User: Which surface does this antibody Fv cover on its target, the DUF1203 domain-containing protein from Hirschia?

Target: MSFQFHALSPEPFKHLFSLSDEDLMAHKAVRRKATSYPGAPCRVSLEDAVQGEEVILVQHAHLPVNSPYASSHAIYVRQGVEQAKPDIGEVPQLMRGRLMSVRAFSVNHMMVNADVVVGTELEKSIAQMFSIPQVDYLHMHYAKPGCFAASVTRV

Starting Fv: VH: EVKLVESGGGLVKPGGSLKLSCAASGFTFSLYSMSWIRQTPEKRLEWVATIAAYLGRTYYPDSVKGRFTISKDNARNTLYLQMSSLRSGDTALYYCTRLGYIPSNSLVWGQGTTVTVSS VL: DVLMTQTPLSLPVSLGDQASISCRSSQSLVDHFDNIYLEWYLQKPGQSPKLLIYKVSDRASGVPDRFSGSGSGTDFTLKISRVEAEDLGVYYCFQSVTFPFTFGSGTKLEIK

Here is the predicted structure of the unmutated complex.
């Protein structure tokens, strides 16, 4: 069984970088500087911002469905980056150094399994999750802050 | 009130093509996965296609994979089923359905549109 | 694929009788949180199927309490304590938790 990670498109976020700090507040966003590397993982490039880089922290509805699990969380996005296109079977490198929450969903958008693993164990965890017939897709969250990282589909 | 209205059925020769439509109202269409289910002349119910909300992934049984394409137009609140290479075994009443989740994980059905594949 | 085996295929009854319909799945319909995704639908003559029972035993809105569902794992039963004329039609069990979604073959409840 193989899998593919999916980064977010940059398009919904492009306009935020031209806004004033006051206008960002109206969009539930804030401008921040990455104070460390790694430390500000972008959901578009699936790479950490470099130290000193300006990023946007913005509320994102990462599961916009009719389900009790419909949810939003704050995410980092970098300016001017292209959407990452991970290969089949590729785990993004930025996740390998982090504790990851793996959340498995049915086609009806109900959570049917979950686990927390060190990022170096993600390939094994993903294979185990996709061995379950009811599992349609996975969401990865960064376990410590709880925020959405990426989606994963079986291939 | 949830309402699903199918159209586009008719008589088609084997090998032909047909596109079914389903107009949806009474719910936020973009939030729901949708399916086509057909009822054969023998009264068997067969799942035909699903398109998931959110990621938009599509799913088909082997019997129609490669011949049928499900699609969703969220702006028009319309579900489609493009059928090609039709066979006599595709003769059925085709229902548009909306998928729910637990505790309301149930199908909401339209009235159906008839497809007859006959020479 | 999950095979849904439904018996009997035809169930002739007199009004007021009890009726019992069996459905067996070829694999468990239970998820890792112990939820069971088994539904029953009734298709009355000339109508679309309508939800009768969900989650094995929960009655849909407006469904009379003479309908009851039971079962676990792979074996499920729909019972009607006193059949009425409005109950006549074809009953289907259904699972939608794994592809391909599958129905039982149907049980026609009819007057003998």
């Amino acid at each position: 069984m193989s899998f593919q990670f999916h980064a977010l498109s940059p398009e919904p976020f492009k306009h935020l970088f031209s806004l004033s700090d006051e206008d960002l507040m109206a969009h539930k966003a804030v401008r921040r500087k990455a104070t460390s590397y790694p430390g500000a993982p972008c959901r578009v490039s699936l790479e950490d911002a470099v130290q000193g880089e300006e990023v946007i922290l913005v509320q994102h509805a990462h599961l916009p469905v009719n389900s009790p699990y419909a949810s939003s969380h704050a995410i980092y996005v970098r300016q001017g980056v292209e959407q990452a296109k991970p290969d089949i079977g590729e785990v993004p490198q930025l996740m390998r150094g982090r504790l990851m929450s793996v959340r498995a969903f049915s086609v009806n958008h109900m959570m049917v399994n979950a686990d927390v693993v060190v990022g170096t164990e993600l390939e094994k965890s993903i294979a185990q999750m996709f061995s379950i017939p009811q599992v349609d897709y996975l969401h990865m969250h960064y376990a410590k802050p709880g925020c959405f990282a990426a989606s994963v589909t079986r291939v | 009130e949830v309402k699903l209205v199918e159209s586009g059925g008719g008589l088609v020769k084997p090998g032909g093509s047909l596109k079914l439509s389903c107009a949806a109202s009474g719910f936020t269409f973009s939030l729901y996965s949708m399916s086509w289910i057909r009822q054969t002349p023998e009264k068997r119910l067969e799942w035909v296609a699903t398109i998931a909300a959110y990621l938009g992934r599509t799913y088909y049984p082997d019997s129609v994979k490669g011949r049928f394409t499900i699609s969703k137009d969220n702006a028009r609140n319309t579900l489609y089923l493009q059928m090609s290479s039709l066979r006599s075994g595709d003769t059925a009443l085709y229902y548009c359905t909306r998928l729910g989740y637990i505790p309301s994980n149930s199908l909401v059905w339209g009235q159906g549109t008839t497809v007859t594949v006959s020479s | 694929d999950v095979l849904m085996t439904q018996t009997p295929l035809s169930l002739p009854v007199s009004l007021g009788d009890q009726a019992s319909i069996s459905c067996r799945s070829s694999q468990s319909l239970v998820d890792h949180f112990d939820n069971i995704y088994l539904e029953w639908y009734l298709q009355k003559p000339g109508q679309s199927p309508k939800l009768l029972i969900y989650k094995v035993s929960d009655r849909a809105s407006g469904v009379p309490d003479r309908f009851s569902g039971s079962g676990s794992g792979t074996d499920f039963t729909l019972k009607i304590s006193r059949v009425e004329a409005e109950d006549l039609g074809v009953y289907y069990c259904f699972q939608s938790v794994t592809f391909p979604f599958t129905f039982g073959s149907g049980t026609k409840l009819e007057i003998k």

Reply: It covers several strands and the loops beside them. The heavy chain (HC) meets target residues H62 to P68 and a strand surface including D136, Y137, H139 and T153. The light chain (LC) lies against P133 and Q134, and both chains reach the stretch from V107 to N113.

All structures and effects here come from computation, not experiment. Numbering is sequential along each chain, and binder residues carry HC or LC, while unprefixed residues belong to the target. Each variant is compared with the parent, the best design so far.

User: What does LC T98L do? This CDR-L3 threonine rests on P133 and hydrogen-bonds to its backbone.

Reply: It is expected to help, so the variant becomes the parent. Leucine gives up the hydrogen bond but lies against both P133 and Q134, and the broader nonpolar contact may repay the loss.

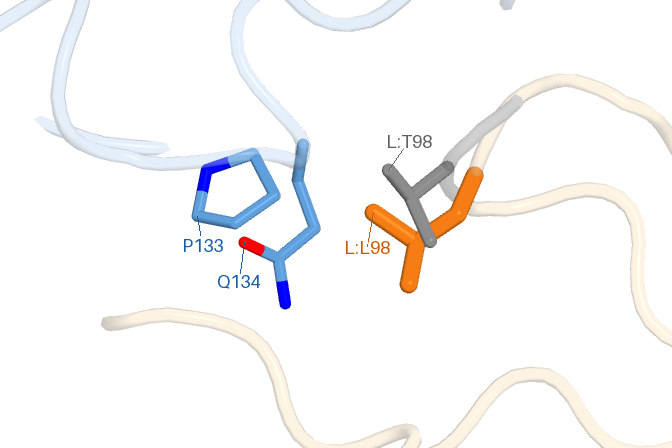
LC T98L beside P133 and Q134, with the old side chain gray, the new one orange and target residues blue. Each close-up shows one of several predicted models, with close polar atoms joined by dashes; the text goes by what most predictions agree on, which may be fewer bonds.

User: Next is HC Y54G with LC H32N and LC F33S. The CDR-H2 tyrosine covers L63 to V65, Y137 and H139, hydrogen-bonding to H139 and the H62 backbone. In CDR-L1, the histidine touches N113 and I132, and the phenylalanine M111 to N113.

Reply: Together they are expected to hurt badly, and no reliable binding pose emerges. Removing rings from both chains probably strips away too much contact, though the blame cannot be divided.

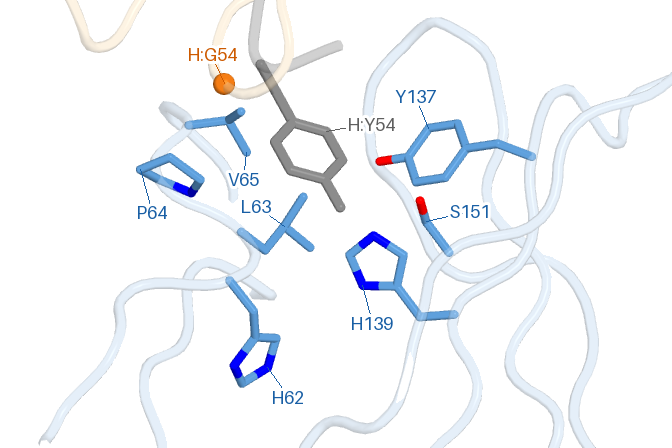
HC Y54G with H62 to V65, Y137, H139 and S151.

User: What about HC L99S, HC G100D and LC F33W? The two CDR-H3 residues only graze N108, and the phenylalanine lies along M111 to N113.

Reply: No real change is expected, so the parent stays. Tryptophan keeps V112 and N113 and hydrogen-bonds to the M111 backbone, while HC S99 and HC D100 remain peripheral. The new bond brings no net gain in this company.

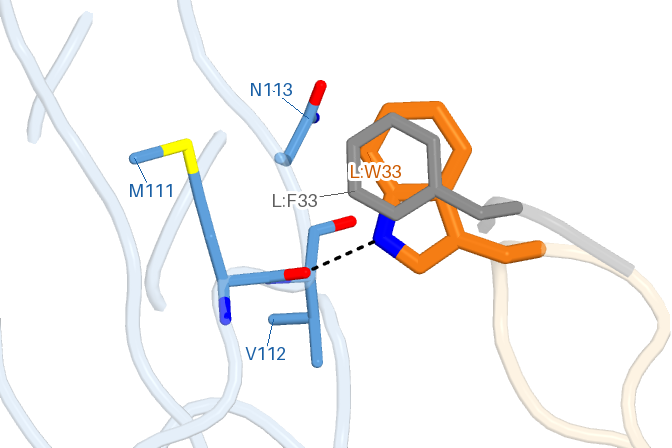
LC F33W against M111, V112 and N113.

User: And HC Y54H alone, replacing the tyrosine that reaches from H62 across to H139?

Reply: This is expected to be neutral and is not kept. Histidine holds L63, Y137 and the H139 hydrogen bond but loses H62, P64 and V65, while HC L55 picks up S151. A smaller ring that can still hydrogen-bond seems sufficient.

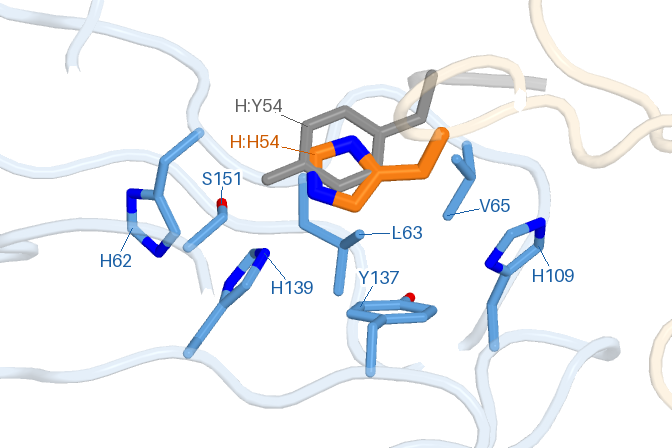
HC Y54H amid H62, L63, V65, Y137 and H139.

User: How does HC R57S fare with LC V97L? The CDR-H2 arginine forms a salt bridge with D136 and leans on T153; the CDR-L3 valine touches Q134.

Reply: The pair is expected to hurt severely, leaving the Fv without a dependable modelled placement. Serine has neither arginine's charge nor its reach, which makes it the likelier culprit, but neither substitution is isolated.

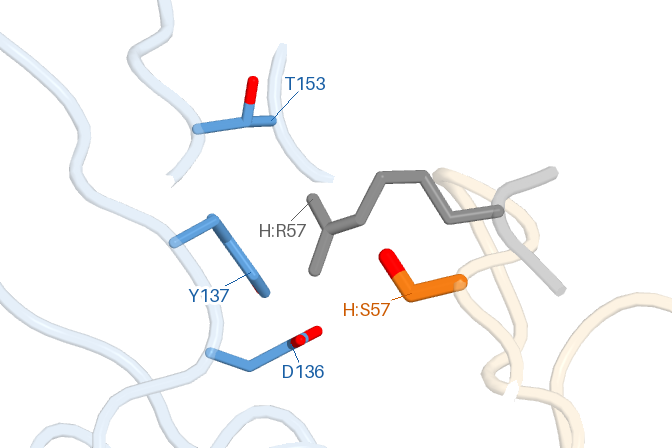
HC R57S near D136, Y137 and T153.

User: Suppose HC Y54H comes with HC L31I and HC S33D. The tyrosine has the contacts already described. In CDR-H1, the leucine touches V65 and N66, with a backbone hydrogen bond to N66, and the serine hydrogen-bonds to H109.

Reply: This combination is expected to help, and all three carry forward. Isoleucine adds P64, which the ring at HC 54 vacates, and aspartate presses against H109 while keeping the hydrogen bond. A carboxylate is a good partner for histidine. Since HC Y54H alone is neutral, the CDR-H1 substitutions probably contribute, though their shares are unknown.

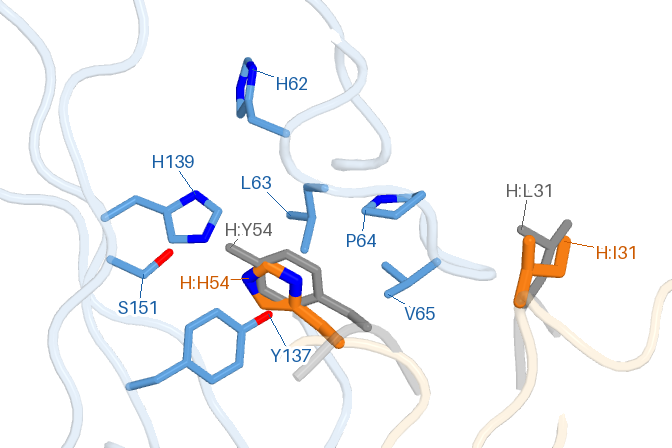
HC Y54H and HC L31I with H62 to V65, Y137 and H139.

User: HC Y32, in CDR-H1, sits against N66. What happens with HC Y32W?

Reply: Predicted binding is essentially unchanged, and tyrosine stays. Tryptophan also sits against N66, apparently finding no further partner for its larger ring.

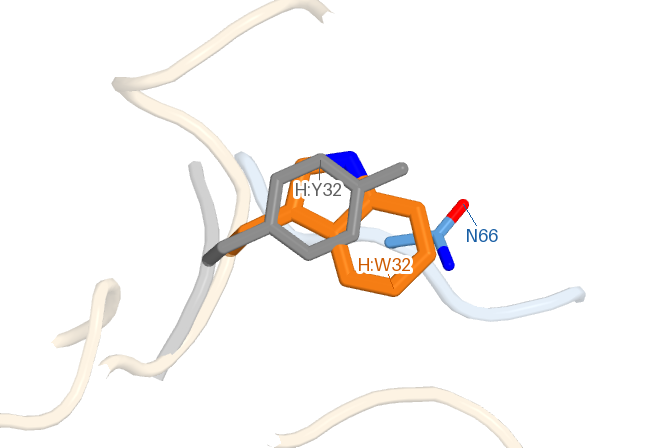
HC Y32W beside N66.

User: Then HC Y32Q at that N66 contact, plus LC F99L, where a CDR-L3 phenylalanine meets V107?

Reply: They are expected neither to help nor to hurt, so neither is retained. Glutamine only brushes N66, while leucine maintains the V107 contact. Neither position seems to require an aromatic ring.

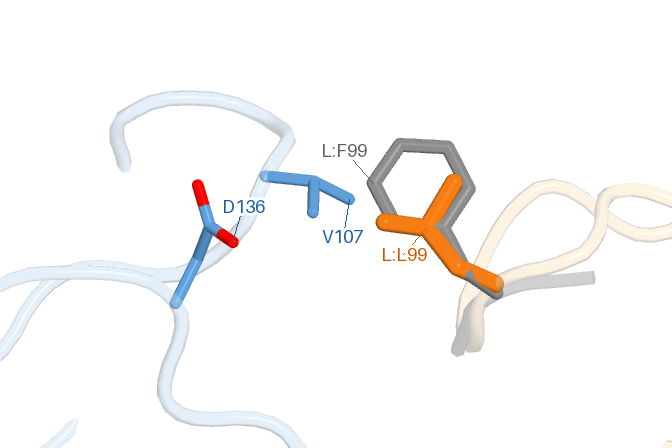
LC F99L near V107 and D136.

User: LC S96, in CDR-L3, has a backbone hydrogen bond with N108. What of LC S96A?

Reply: Little difference is expected, and the parent stands. Alanine merely skims V107 and N108, and the hydrogen bond disappears, suggesting that it contributes little here.

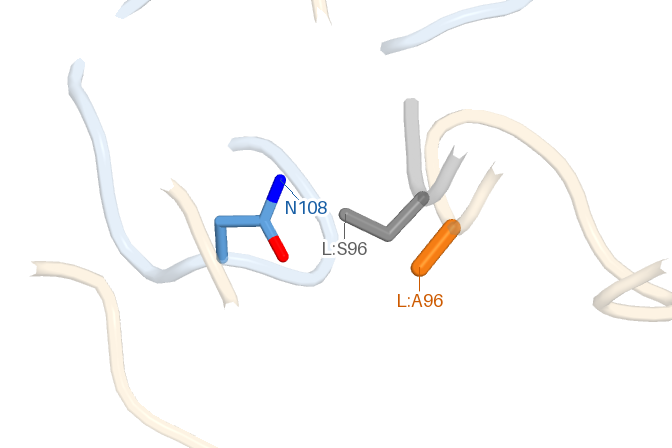
LC S96A next to N108.

User: And LC Y37K? This CDR-L1 tyrosine makes only glancing contact with N108 and M110.

Reply: The expected effect is negligible, so tyrosine remains. Lysine hardly reaches N108 either. In this parent, the position seems too loosely engaged for the swap to matter.

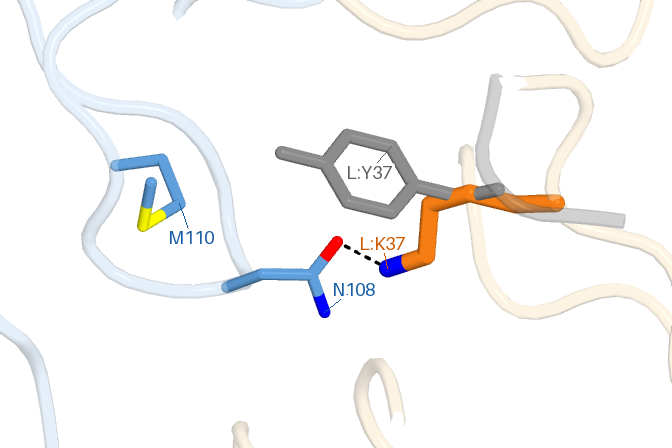
LC Y37K near N108 and M110.

User: Now LC F33N with LC V97L. The phenylalanine rests on M111 and V112, and the valine on Q134.

Reply: These are expected to help, and both enter the parent. Asparagine hydrogen-bonds to the M111 backbone, leucine stays on Q134, and LC Y37 settles against N108. A small amide may suit that backbone and let its neighbors fit closer, although credit belongs to the pair. Leucine's success here also strengthens the suspicion against HC R57S.

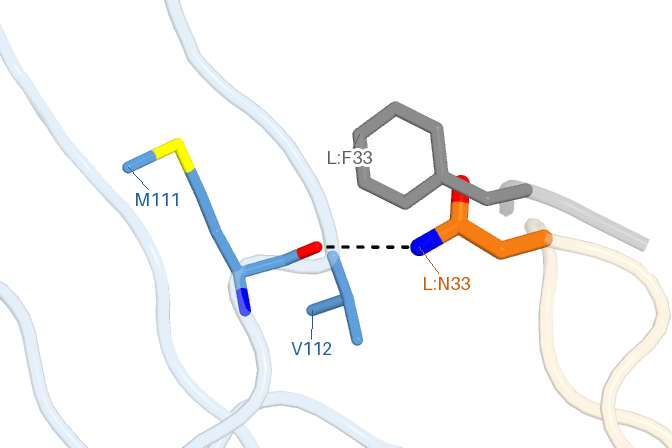
LC F33N beside M111 and V112.

User: What about HC I31L with LC Y37I? The isoleucine spans P64 to N66, and the tyrosine now lies on N108.

Reply: They are expected to hurt a great deal and are dropped. Leucine keeps P64, V65 and the backbone bond to N66, but packs less against N66. LC I37 makes no lasting target contact, and LC N33 loses its bond to M111. The light chain losses look larger, though either substitution could contribute.

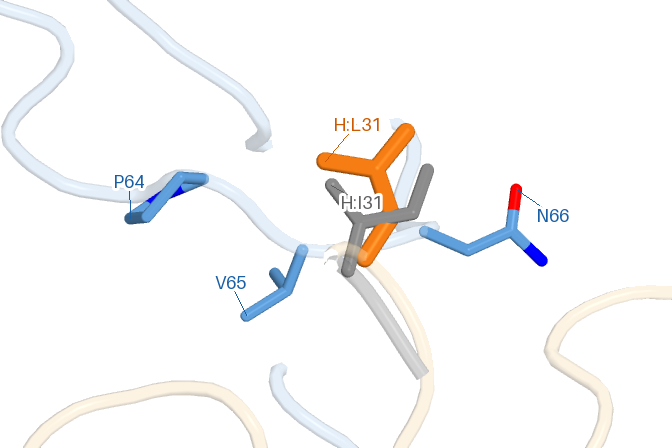
HC I31L along P64, V65 and N66.

User: And LC Y37T alone, replacing that same ring on N108?

Reply: It is expected to hurt, so tyrosine is retained. Threonine scarcely reaches N108, and LC S96 loses its backbone bond there. Lysine's earlier neutrality may reflect its length, or a parent in which the tyrosine was not yet engaged. In this parent, a short branched side chain seems a poor fit.

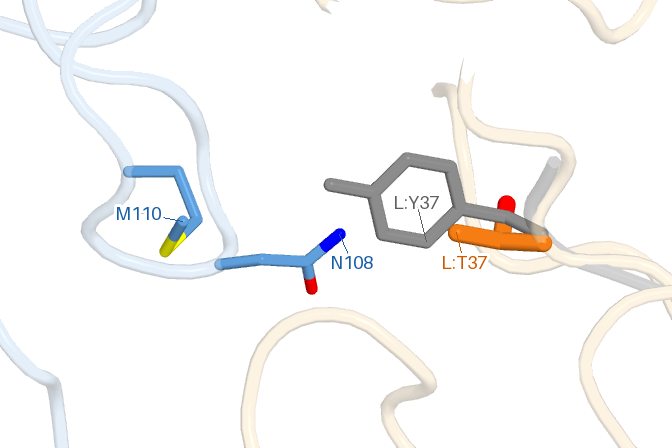
LC Y37T with N108 and M110.

User: Consider HC Y101F, LC S96T and LC F99H. The CDR-H3 tyrosine touches N66 to P68 and M110, the serine has its backbone bond with N108, and the phenylalanine meets V107.

Reply: On balance no change is expected, and none is adopted. HC F101 retains only N66, while LC T96 and LC H99 preserve their predecessors' contacts. The tyrosine's wider reach may be dispensable, or offset by HC L55 gaining Y137.

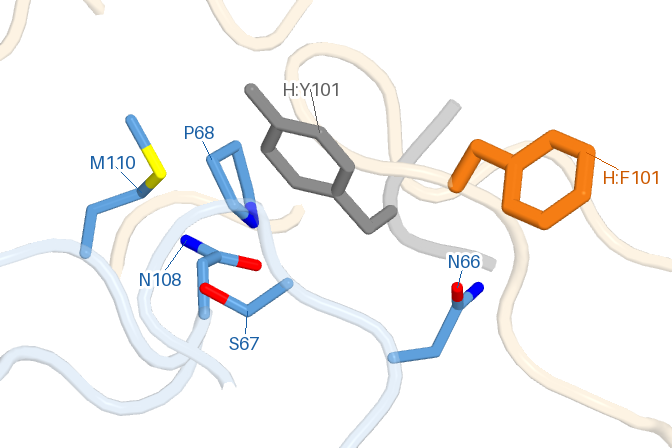
HC Y101F near N66, S67, P68 and M110.

User: How about HC Y32L, HC Y59K and LC L97Y? HC Y32 and, in CDR-H2, HC Y59 touch and hydrogen-bond to N66 and D136 respectively, while the leucine lies on Q134.

Reply: This set is expected to hurt, leaving the parent in place. Lysine forms a salt bridge with D136 and the new tyrosine hydrogen-bonds to Q134, but HC L32 cannot hydrogen-bond to N66. LC V30 and LC N33 also lose their bonds to Q134 and M111. The bulkier LC Y97 may displace CDR-L1, though the cause is not isolated.

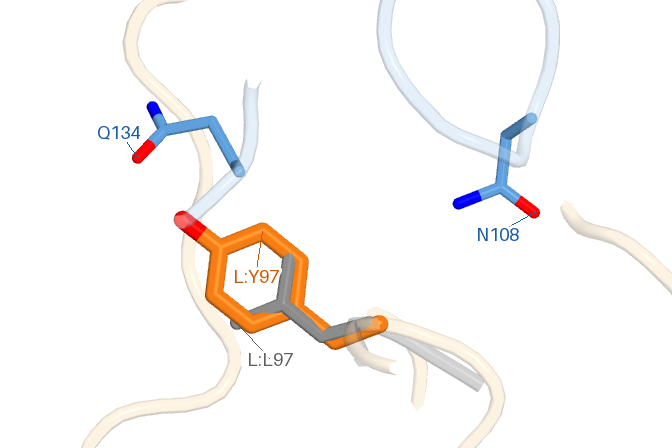
LC L97Y beside N108 and Q134.

User: LC L98 currently touches Q134. What does the reversion LC L98T do?

Reply: It is expected to make no appreciable difference, and leucine stays. Threonine has no persistent target contact. Leucine's earlier advantage seems to depend on its surroundings, perhaps fading now that LC L97 also covers Q134.

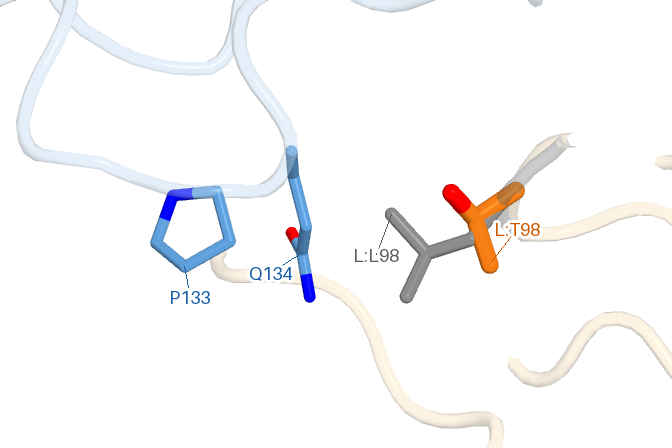
LC L98T near P133 and Q134.

User: And HC A52S? This CDR-H2 alanine has no consistent contact with the target.

Reply: Serine is expected to help and joins the parent. It only grazes H109, but HC A53 gains V65, HC L55 moves from S151 to H6, and HC H54 leaves L63. The loop may settle differently, although these contacts do not clearly explain the gain.

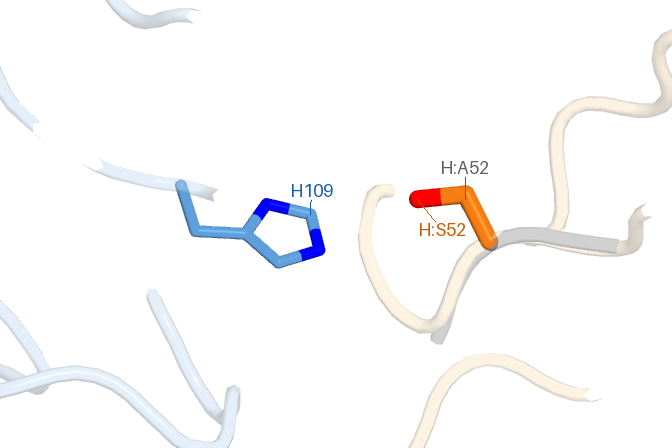
HC A52S near H109.

User: Which design is best overall?

Reply: The one just reached, with HC L31I, S33D, A52S and Y54H, and LC F33N, V97L and T98L. Its modelled interface is confident, and it is expected to bind far better than the start.

Final Fv: VH: EVKLVESGGGLVKPGGSLKLSCAASGFTFSIYDMSWIRQTPEKRLEWVATISAHLGRTYYPDSVKGRFTISKDNARNTLYLQMSSLRSGDTALYYCTRLGYIPSNSLVWGQGTTVTVSS VL: DVLMTQTPLSLPVSLGDQASISCRSSQSLVDHNDNIYLEWYLQKPGQSPKLLIYKVSDRASGVPDRFSGSGSGTDFTLKISRVEAEDLGVYYCFQSLLFPFTFGSGTKLEIK

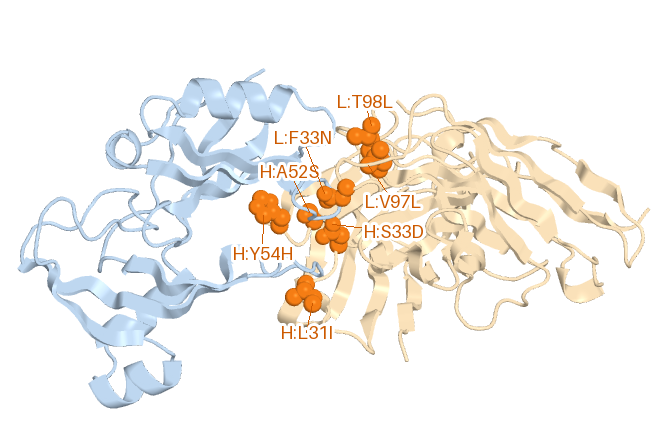
The final complex, with the target pale blue, the binder pale orange and side chains that differ from the start as orange spheres.

User: What does this target want from a binder?

Reply: On the heavy chain, the predictions favor a branched hydrophobe at HC 31 along P64 to N66, aspartate at HC 33 facing H109, serine at HC 52, and a hydrogen-bonding ring at HC 54 against Y137 and H139. HC R57 and HC Y59 are worth keeping near T153 and D136.

On the light chain, they favor asparagine at LC 33 for the M111 backbone, tyrosine at LC 37 on N108, and leucine at LC 97 beside Q134, with leucine at LC 98 mattering less. Many of these preferences rest on combined substitutions. HC 32, LC 96 and LC 99 appear more forgiving.

The predictions argue against short branched residues at LC 37, against stripping the rings from HC 54 and CDR-L1 together, and probably against shortening HC R57. They also discourage adding polar contacts at the cost of the bonds that hold CDR-L1 to M111 and Q134.